# Shaping a nanobody against pyridoxamine 5'-phosphate oxidase

How can a binder cover exposed hydrophobic side chains while also accommodating the charged and polar groups between them? That is the problem at this site on bacterial pyridoxamine 5'-phosphate oxidase, where strands, helices and loops form a chemically mixed surface. All binding effects described here, like the structures behind them, are computed by a structure prediction model and not measured in a laboratory.

Target sequence: MAKQFPALDDKHIQFIEQQKLFFVATAADQGYVNVSPKGLDSLRIINKHTVAWLNLTGSGNESAAHILQNPRMTLMFCSFDKQPLILRLYGTATAIHPKDSDWPQYDGLFPDYRGARQIFLLSIELVQTSCGFAVPY

Starting nanobody sequence: QVQLVESGGGLVQPGGSLRLSCAASGFTISDYAMTWVRQAPGKGPEWIAVIYLSGSTFRTDSTKGRFTISRDNAKNTLYLQMTSLKPEDTALYYCAKINVRPNSPEYRGPGTQVTVSS

Here is the predicted structure of the unmutated complex.
């Protein structure tokens, strides 16, 4: 059974920080949906309504192209251990580029990465949790 | 009103230590990612460290683990513990609340000067 929340709570944040990777889904108005795995070290929780993630040049260019046309973005976090849980963040993304006037306030979020890159800000519109064992055989 | 006020800067010899404080009012610092940034004369701002809602921290490699960000939620105060200070650490240090809306004003304090010289 899925549960829905308008924002992250402390339990959601703790769950997210325990994962090693997450998945990003984007799509343009037409064409296929992109789903890409990302390491958790590329994610930062800014507040209960906002997360940022780093998109490296060449590794996530499809997501960047999609956001230019349609800003919808979903993040998914999974656990399949003794407490199987799927957590999804639905919302809209804004791309921040090194030449943008806003870049200096976001550049420090990812101190271990160098070179040209984009940062996506996801404004969370919906948080959803569901059981990881709900897949029929 | 959101307000951030830094203190604890000053003149210190190479190898010395300082603890900077950032007193926040008008918001709860544990609800936001909070940062320390420095700006040396004639240079752009350099991000130093961030503390997130959970208490997790990240810091820039340029300080090589000499600087530690922390907070006291009961006092609504952010700290930067600086050790093994070098002349190249001379800068204006300020704290900031990370703004999540593009083109909105950055919320920062006026800063505190750190000068490292013999």
């Amino acid at each position: 059974m899925a549960k829905q929340f308008p924002a992250l709570d402390d339990k959601h944040i703790q769950f997210i920080e325990q994962q090693k990777l997450f998945f990003v889904a984007t799509a343009a108005d037409q064409g296929y949906v992109n789903v890409s795995p990302k390491g958790l070290d590329s994610l930062r929780i800014i507040n209960k309504h906002t997360v940022a993630w780093l998109n490296l040049t060449g590794s996530g260019n499809e997501s960047a192209a999609h956001i230019l046309q349609n800003p919808r973005m979903t993040l998914m976090f999974c656990s399949f251990d003794k407490q199987p849980l799927i957590l999804r963040l639905y919302g809209t993304a804004t791309a921040i580029h090194p030449k943008d006037s806003d870049w200096p306030q976001y550049d420090g979020l990812f101190p271990d990465y160098r070179g040209a890159r984009q940062i996506f800000l996801l404004s969370i519109e919906l948080v959803q949790t569901s059981c990881g064992f709900a897949v029929p055989y | 009103q959101v307000q951030l006020v830094e203190s604890g800067g000053g003149l210190v010899q190479p190898g010395g230590s300082l603890r900077l404080s950032c007193a926040a009012s008008g918001f709860t610092i544990s609800d936001y990612a909070m940062t320390w940034v420095r700006q040396a004369p004639g240079k752009g701002p350099e991000w130093i460290a961030v503390i997130y809602l959970s208490g997790s921290t990240f810091r820039t490699d340029s300080t090589k683990g000499r600087f530690t960000i922390s907070r006291d939620n009961a006092k609504n105060t952010l700290y930067l513990q600086m050790t093994s200070l070098k002349p190249e650490d001379t800068a204006l240090y300020y704290c900031a609340k990370i703004n999540v809306r593009p083109n909105s004003p950055e919320y920062r304090g006026p800063g505190t000067q750190v000068t490292v010289s013999s």

Residues are numbered sequentially along each chain, without an antibody numbering scheme. Each step makes one mutation in the current lead, the best nanobody so far, and is compared with that lead.

## Step 1: Y32K

What happens when lysine replaces Tyr32 in CDR1, the nanobody's first binding loop?

Y32K makes predicted binding weaker. Tyr32 rests against the target's Asn47, whereas the lysine variant cannot be placed reliably, so its contacts are unknown. A flexible, charged chain may be a poor substitute for a flat ring here.

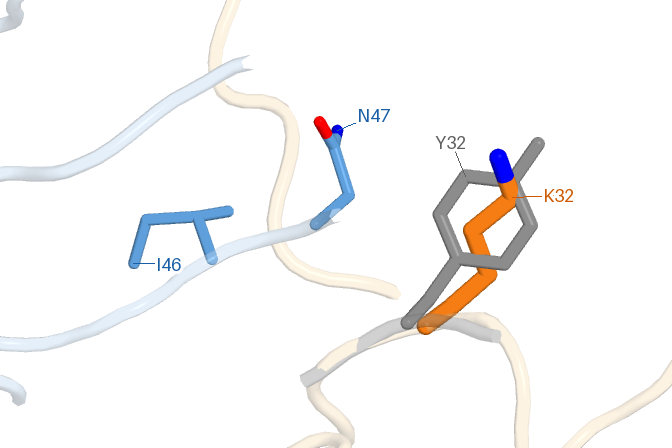
Y32K is laid onto the earlier design's pose, with the old side chain gray, the new one orange, and target residues Ile46 and Asn47 blue. Dashes in these pictures mark polar contacts in a single prediction; the discussion ignores those that don't recur across predictions.

## Step 2: Y52W

How does tryptophan compare with Tyr52 in CDR2?

Computed binding goes down with Y52W. The tyrosine hydrogen-bonds to the target's Arg44 and lies against that residue, Ile45 and Leu109. The variant has no dependable bound arrangement, so it is only an inference that the double ring is too large.

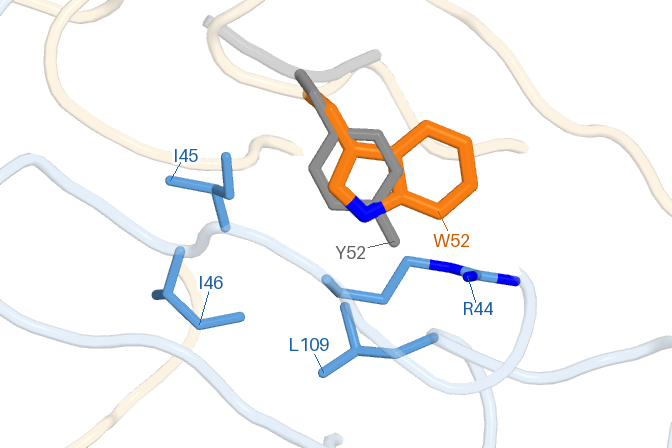
Y52W is shown with target residues Arg44, Ile45, Ile46 and Leu109.

## Step 3: L53T

What follows from exchanging Leu53 in CDR2 for threonine?

The L53T variant is predicted to bind more weakly. Leu53 contacts the target's Asn47, while the position of the threonine variant is uncertain. Being shorter and more polar, threonine may cover this surface less well.

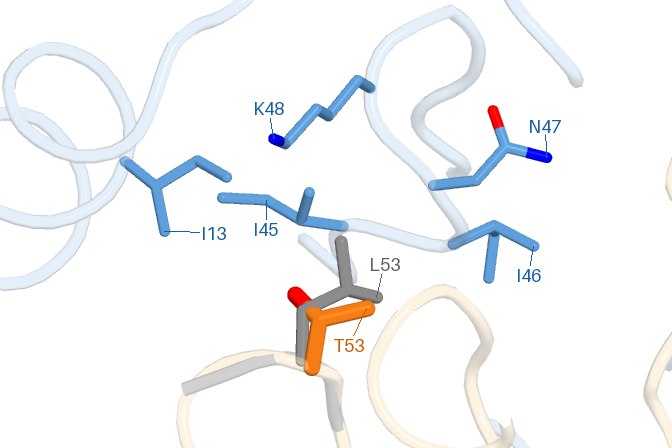
L53T is laid onto the earlier design's pose, near target residues Ile13, Asn47 and Lys48.

## Step 4: A33I

What does a branched side chain do in place of Ala33 in CDR1?

Predicted affinity is lower with A33I. Ala33 touches the target's Ile46, and their backbones share a hydrogen bond. The model gives no trustworthy complex for the variant, but backbones this close plausibly leave little room for isoleucine.

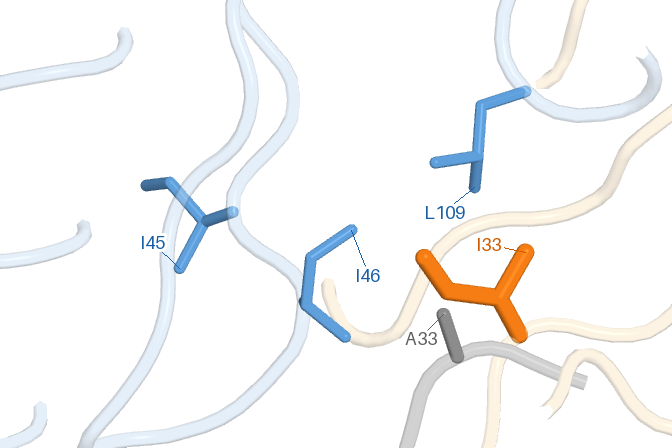
A33I appears beside target residues Ile45, Ile46 and Leu109.

## Step 5: I98F

How does the design respond to phenylalanine at Ile98 in CDR3?

I98F underperforms in silico. Ile98 meets two hydrophobic target residues, Ile46 and Leu109, and the variant cannot be positioned with any certainty. Phenylalanine is also hydrophobic, which points to its size or shape as the likelier difficulty.

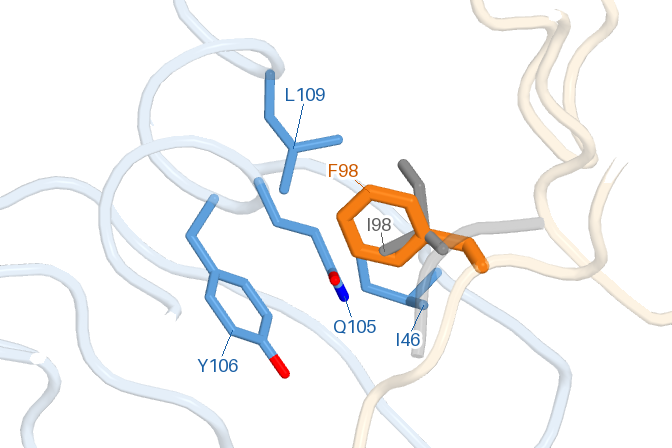
I98F is drawn with target residues Ile46, Gln105, Tyr106 and Leu109.

## Step 6: N99L

What is the effect of turning the polar Asn99 of CDR3 into leucine?

Predicted binding is weaker with N99L. Asn99 makes a hydrogen bond involving the backbone with the target's Tyr106, and no reliable contacts emerge for leucine. The two residues are similar in size, so the amide may help this loop hold its shape.

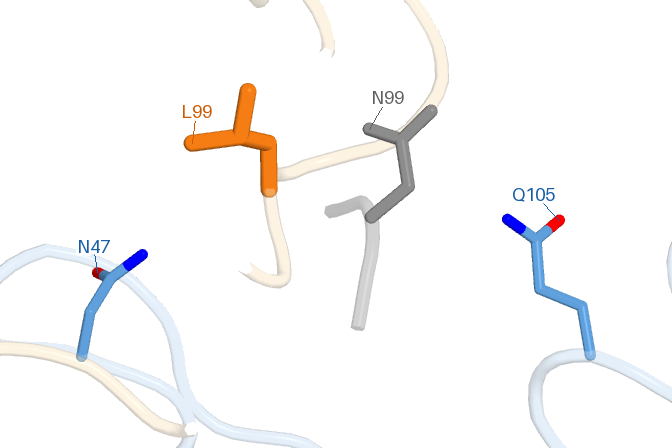
N99L is shown near target residues Asn47 and Gln105.

## Step 7: S54D

What comes of placing aspartate at Ser54 in CDR2?

S54D lowers predicted affinity. Ser54 hydrogen-bonds to Glu17 on a target helix. The variant's binding geometry is unresolved, but the chemistry suggests a reason: aspartate lacks serine's hydrogen-bond donor and would bring a negative charge toward the negative glutamate.

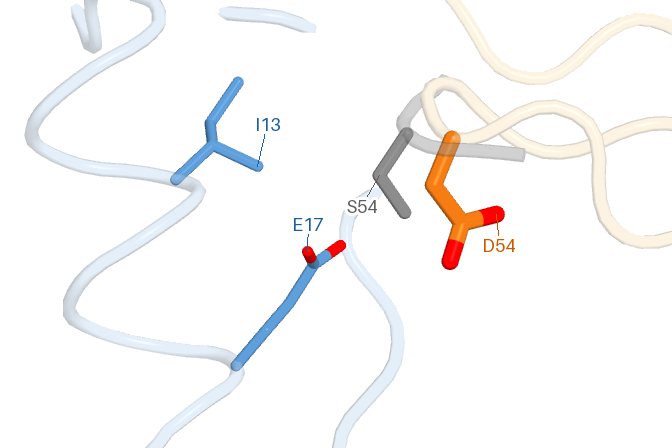
S54D appears with target residues Ile13 and Glu17.

## Step 8: F58W

How does tryptophan fare in place of Phe58 in CDR2?

With F58W, the nanobody is predicted to bind more weakly. Phe58 lies against the target's Arg44 and Pro111, both common partners for an aromatic ring. No convincing placement is found for the variant, whose broader ring may not fit the same space.

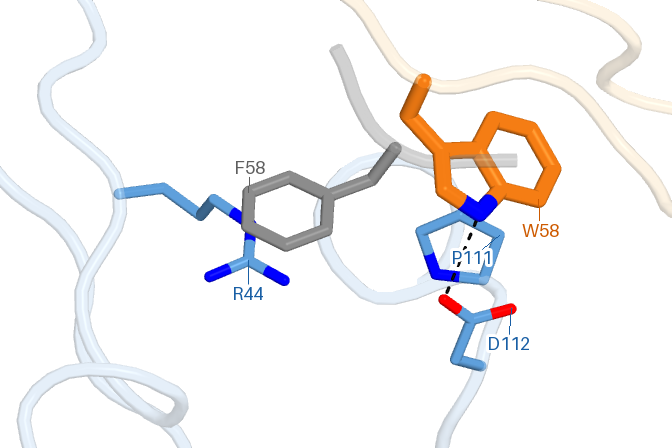
F58W is drawn beside target residues Arg44, Pro111 and Asp112.

## Step 9: V100F

What changes when Val100 in CDR3 becomes phenylalanine?

V100F sends computed binding down. Valine sits against Ile46 and Thr50 on the target's strands, and where the ring would sit is unclear. A compact side chain may let the loop approach more closely than a long, rigid one does.

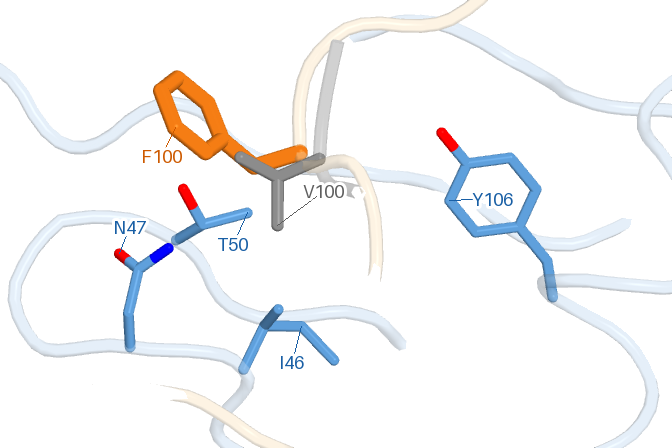
V100F is shown with target residues Ile46, Asn47, Thr50 and Tyr106.

## Step 10: A33F

What does an aromatic ring do at the nanobody's position 33?

A33F underperforms the current lead in silico. The modelled complex is too uncertain to show whether alanine's contact and backbone hydrogen bond with the target's Ile46 survive. Both isoleucine and phenylalanine fall short of alanine, which suggests limited room whatever the side chain's shape.

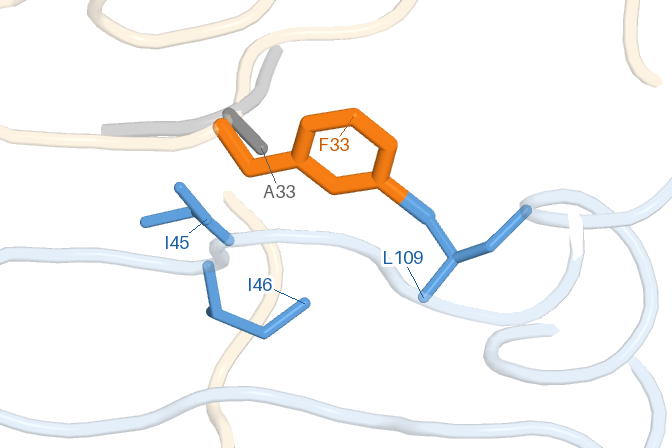
A33F appears near target residues Ile45, Ile46 and Leu109.

## Step 11: N99D

How does aspartate, a charged look-alike, compare with the nanobody's Asn99?

Predicted affinity is lower for N99D, and the starting design remains the current lead. Without a reliable complex, the fate of the hydrogen bond to the target's Tyr106 is unknown. Taken with N99L, the result suggests a preference for a side chain that is polar but neutral.

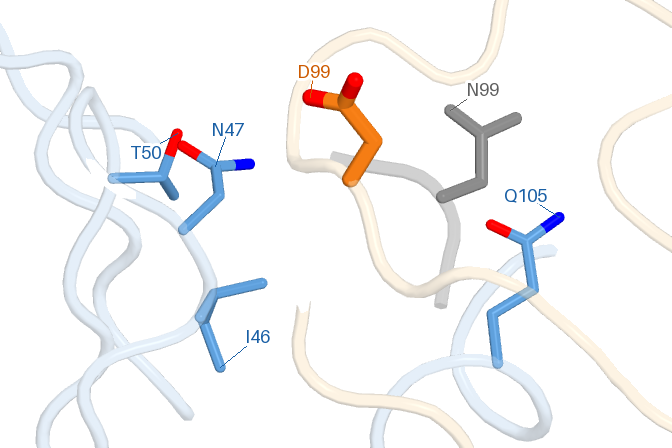
N99D is drawn with target residues Ile46, Asn47, Thr50 and Gln105.

## Step 12: Y52F

What happens when the nanobody's Tyr52 becomes phenylalanine, the same ring without a hydroxyl?

Predicted binding is much stronger with Y52F, and this variant becomes the current lead. The ring still rests on the target's Arg44, but the hydrogen bond is gone, as are its contacts with Ile45 and Leu109 in this model.

Other nanobody residues shift too. Trp47 moves from the target's Gly108 to Pro104, Phe58 moves from the target's Arg44 to Leu109, and Val50 also reaches that leucine. The nanobody's Asn103 loses its backbone hydrogen bond to the target's Asp102. Perhaps accommodating the hydroxyl costs more than its hydrogen bond repays, and a smaller, nonpolar ring lets the surfaces settle together.

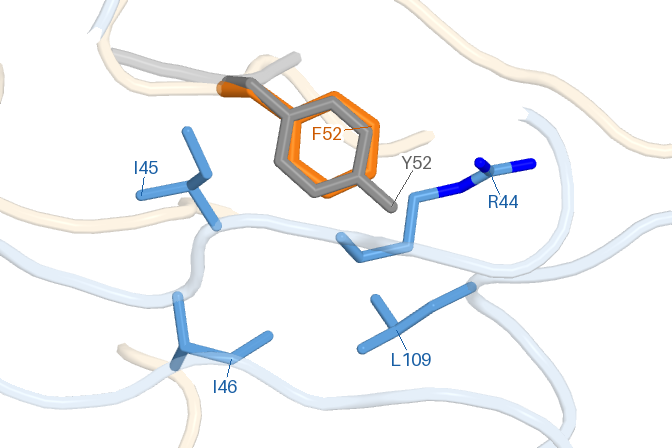
Y52F is shown beside target residues Arg44, Ile45, Ile46 and Leu109.

## Step 13: Y32H

With Phe52 in place, what does histidine do at Tyr32 in CDR1?

Computed binding goes up with Y32H, which is carried forward alongside Y52F. Tyrosine leans on the target's Asn47, whereas histidine only grazes Ile46 and Asn47. Elsewhere, the nanobody's Asn103 regains its backbone hydrogen bond to the target's Asp102. The local contacts do not explain the gain, though histidine, unlike lysine, keeps a flat ring.

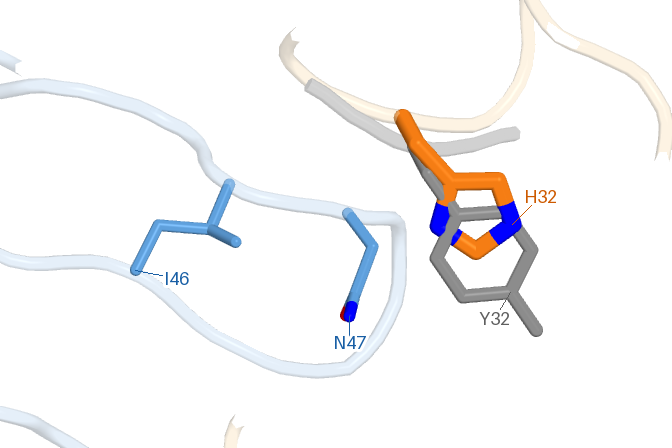
Y32H appears with target residues Ile46 and Asn47.

## Step 14: L53F

How does phenylalanine compare with Leu53 in CDR2?

L53F is predicted to bind far more weakly, so leucine stays. In the current lead, Leu53 touches the target's Ile13 and Asn47, but the variant yields no credible bound position. Since threonine also falls short, this spot may call for a nonpolar side chain of intermediate size.

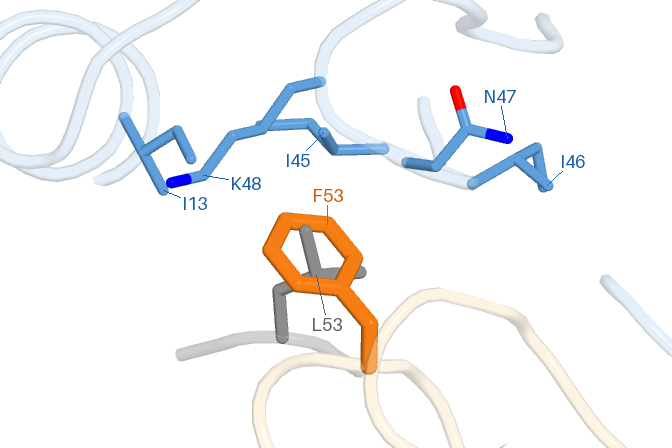
L53F is drawn near target residues Ile13, Asn47 and Lys48.

## Step 15: I98P

What follows from putting proline at Ile98, near the start of CDR3?

The I98P variant is predicted to bind more tightly and becomes the current lead. Before the mutation, Ile98 contacts the target's Ile46, Gln105, Tyr106 and Leu109. Proline merely brushes Gln105 and Leu109, and a salt bridge between the nanobody's Asp31 and the target's Lys48 is lost.

These reduced contacts do not account for the result. Proline restricts the backbone in a way that neither isoleucine nor phenylalanine does, so it may hold CDR3 in a suitable shape.

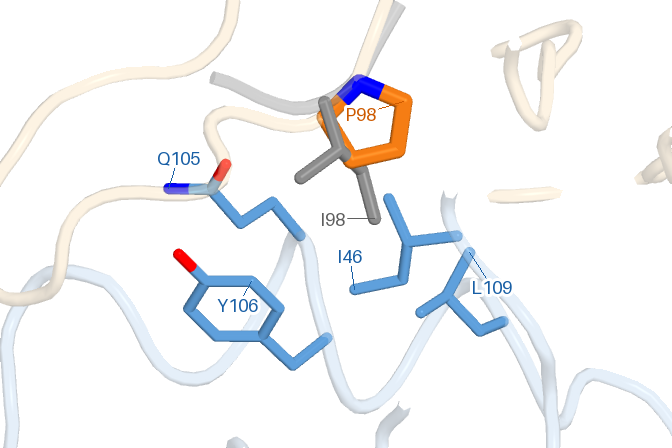
I98P is shown with target residues Ile46, Gln105, Tyr106 and Leu109.

## Step 16: F52W

What does tryptophan do at the nanobody's position 52 now that His32 and Pro98 are present?

Predicted affinity is far lower with F52W, and Phe52 is kept. Both rings contact the target's Arg44, Ile45 and Leu109. Nearby, however, the nanobody's Val50 and Thr60 leave the target's Pro111, and its Phe58 leaves the target's Arg44. The variant does restore the salt bridge from Asp31 to the target's Lys48 and brings Pro98 against the target's Ile46. As with Y52W, the larger ring is the suspect, possibly by displacing its neighbours.

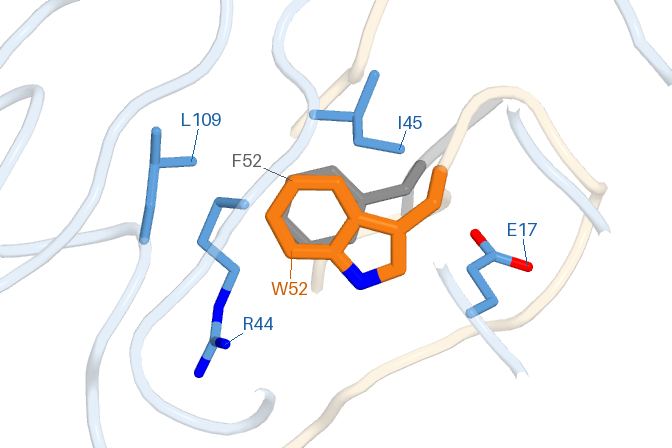
F52W appears beside target residues Glu17, Arg44, Ile45 and Leu109.

## Step 17: V50F

What is the effect of phenylalanine at Val50 in CDR2?

Computed binding goes down sharply with V50F, so valine is retained. Valine lies against the target's Leu109 and Pro111, while phenylalanine meets Gly108 and Leu109. The nanobody's Phe58 trades the target's Arg44 for Leu109 and Phe110, and Val100 gains the target's Ile46. Meanwhile, its Trp47 and Phe52 lose the target's Gly108 and Ile45, respectively. The added bulk seems to push the surrounding residues into a less favorable fit.

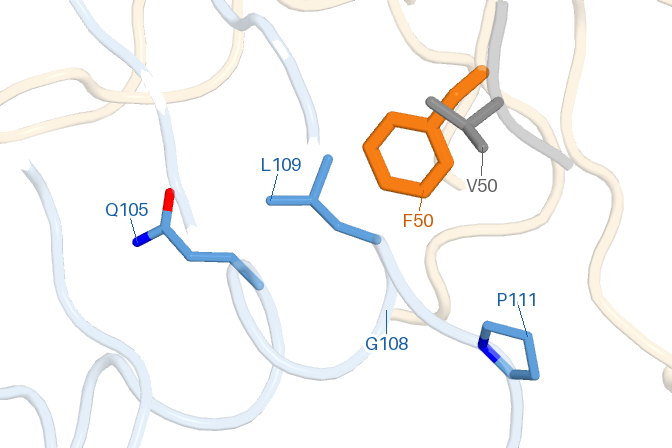
V50F is drawn with target residues Gln105, Gly108, Leu109 and Pro111.

## Step 18: E106F

How does the design respond when Glu106 in CDR3 becomes phenylalanine?

E106F underperforms in silico and is not kept. Either side chain rests against the target's Gln105. The nanobody gains the Asp31 salt bridge to the target's Lys48, along with contacts from Leu53 to the target's Ile45 and from Pro98 to its Ile46. However, the nanobody's Pro102 leaves the target's Thr94 and Leu121. That loss may outweigh the gains, or the glutamine may simply suit a polar neighbour.

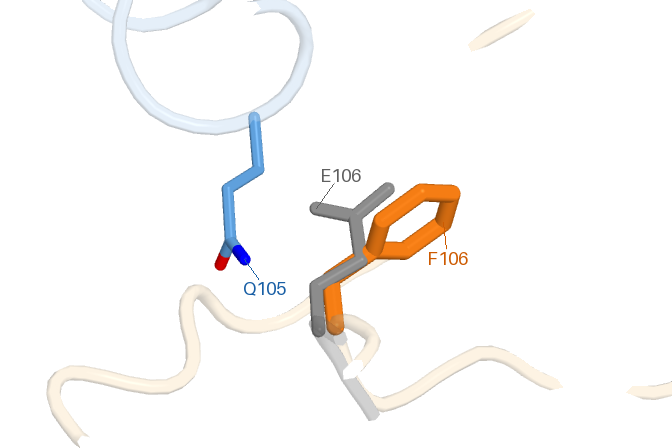
E106F is shown next to target residue Gln105.

## What this target wants from a binder

The design with the strongest predicted binding carries Y32H, Y52F and I98P. It far outperforms the starting nanobody in silico, and its interface is modelled with confidence.

Its sequence is: QVQLVESGGGLVQPGGSLRLSCAASGFTISDHAMTWVRQAPGKGPEWIAVIFLSGSTFRTDSTKGRFTISRDNAKNTLYLQMTSLKPEDTALYYCAKPNVRPNSPEYRGPGTQVTVSS

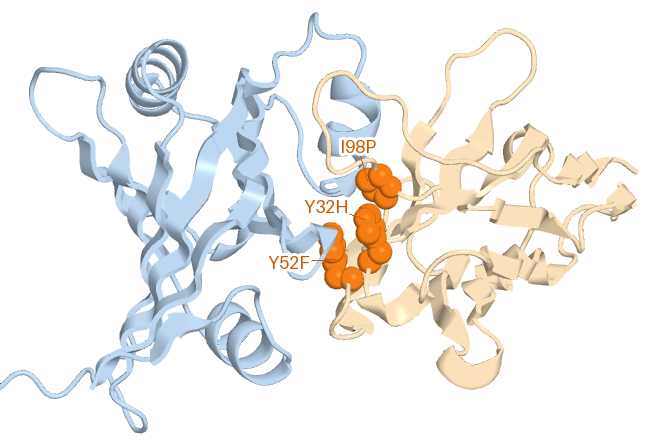
The whole final complex shows the target in pale blue and the nanobody in pale orange, with the side chains changed by Y32H, Y52F and I98P as orange spheres.

The predictions favor a close fit along the target's strand from Arg44 to Asn47. In CDR1, that means a small Ala33, whose backbone pairs with the target's Ile46, and a compact ring at His32, which rests on the target's Asn47 in the final model.

In CDR2, they favor nonpolar side chains of the appropriate size. Phe52, which gives the largest predicted gain, joins Val50 and Phe58 in covering the target's Arg44, Ile45, Leu109 and Pro111. The nanobody's Leu53 reaches the target's Ile13, Asn47 and Lys48, while its neutral Ser54 hydrogen-bonds to the target's Glu17.

In CDR3, they favor proline at 98, a neutral amide at 99, compact valine at 100 and glutamate over phenylalanine at 106. This loop meets the target's Asp102, Gln105 and Tyr106 through backbone hydrogen bonds, with the framework's Trp47 lying against the same helical region.

The changes to avoid, according to the predictions, are extra bulk at nanobody positions 33, 50, 52, 53, 58, 98 and 100, lysine at 32, threonine at 53, leucine at 99, and aspartate at 54 or 99. On this surface, well-fitted side chains appear to matter more than larger ones or added contacts.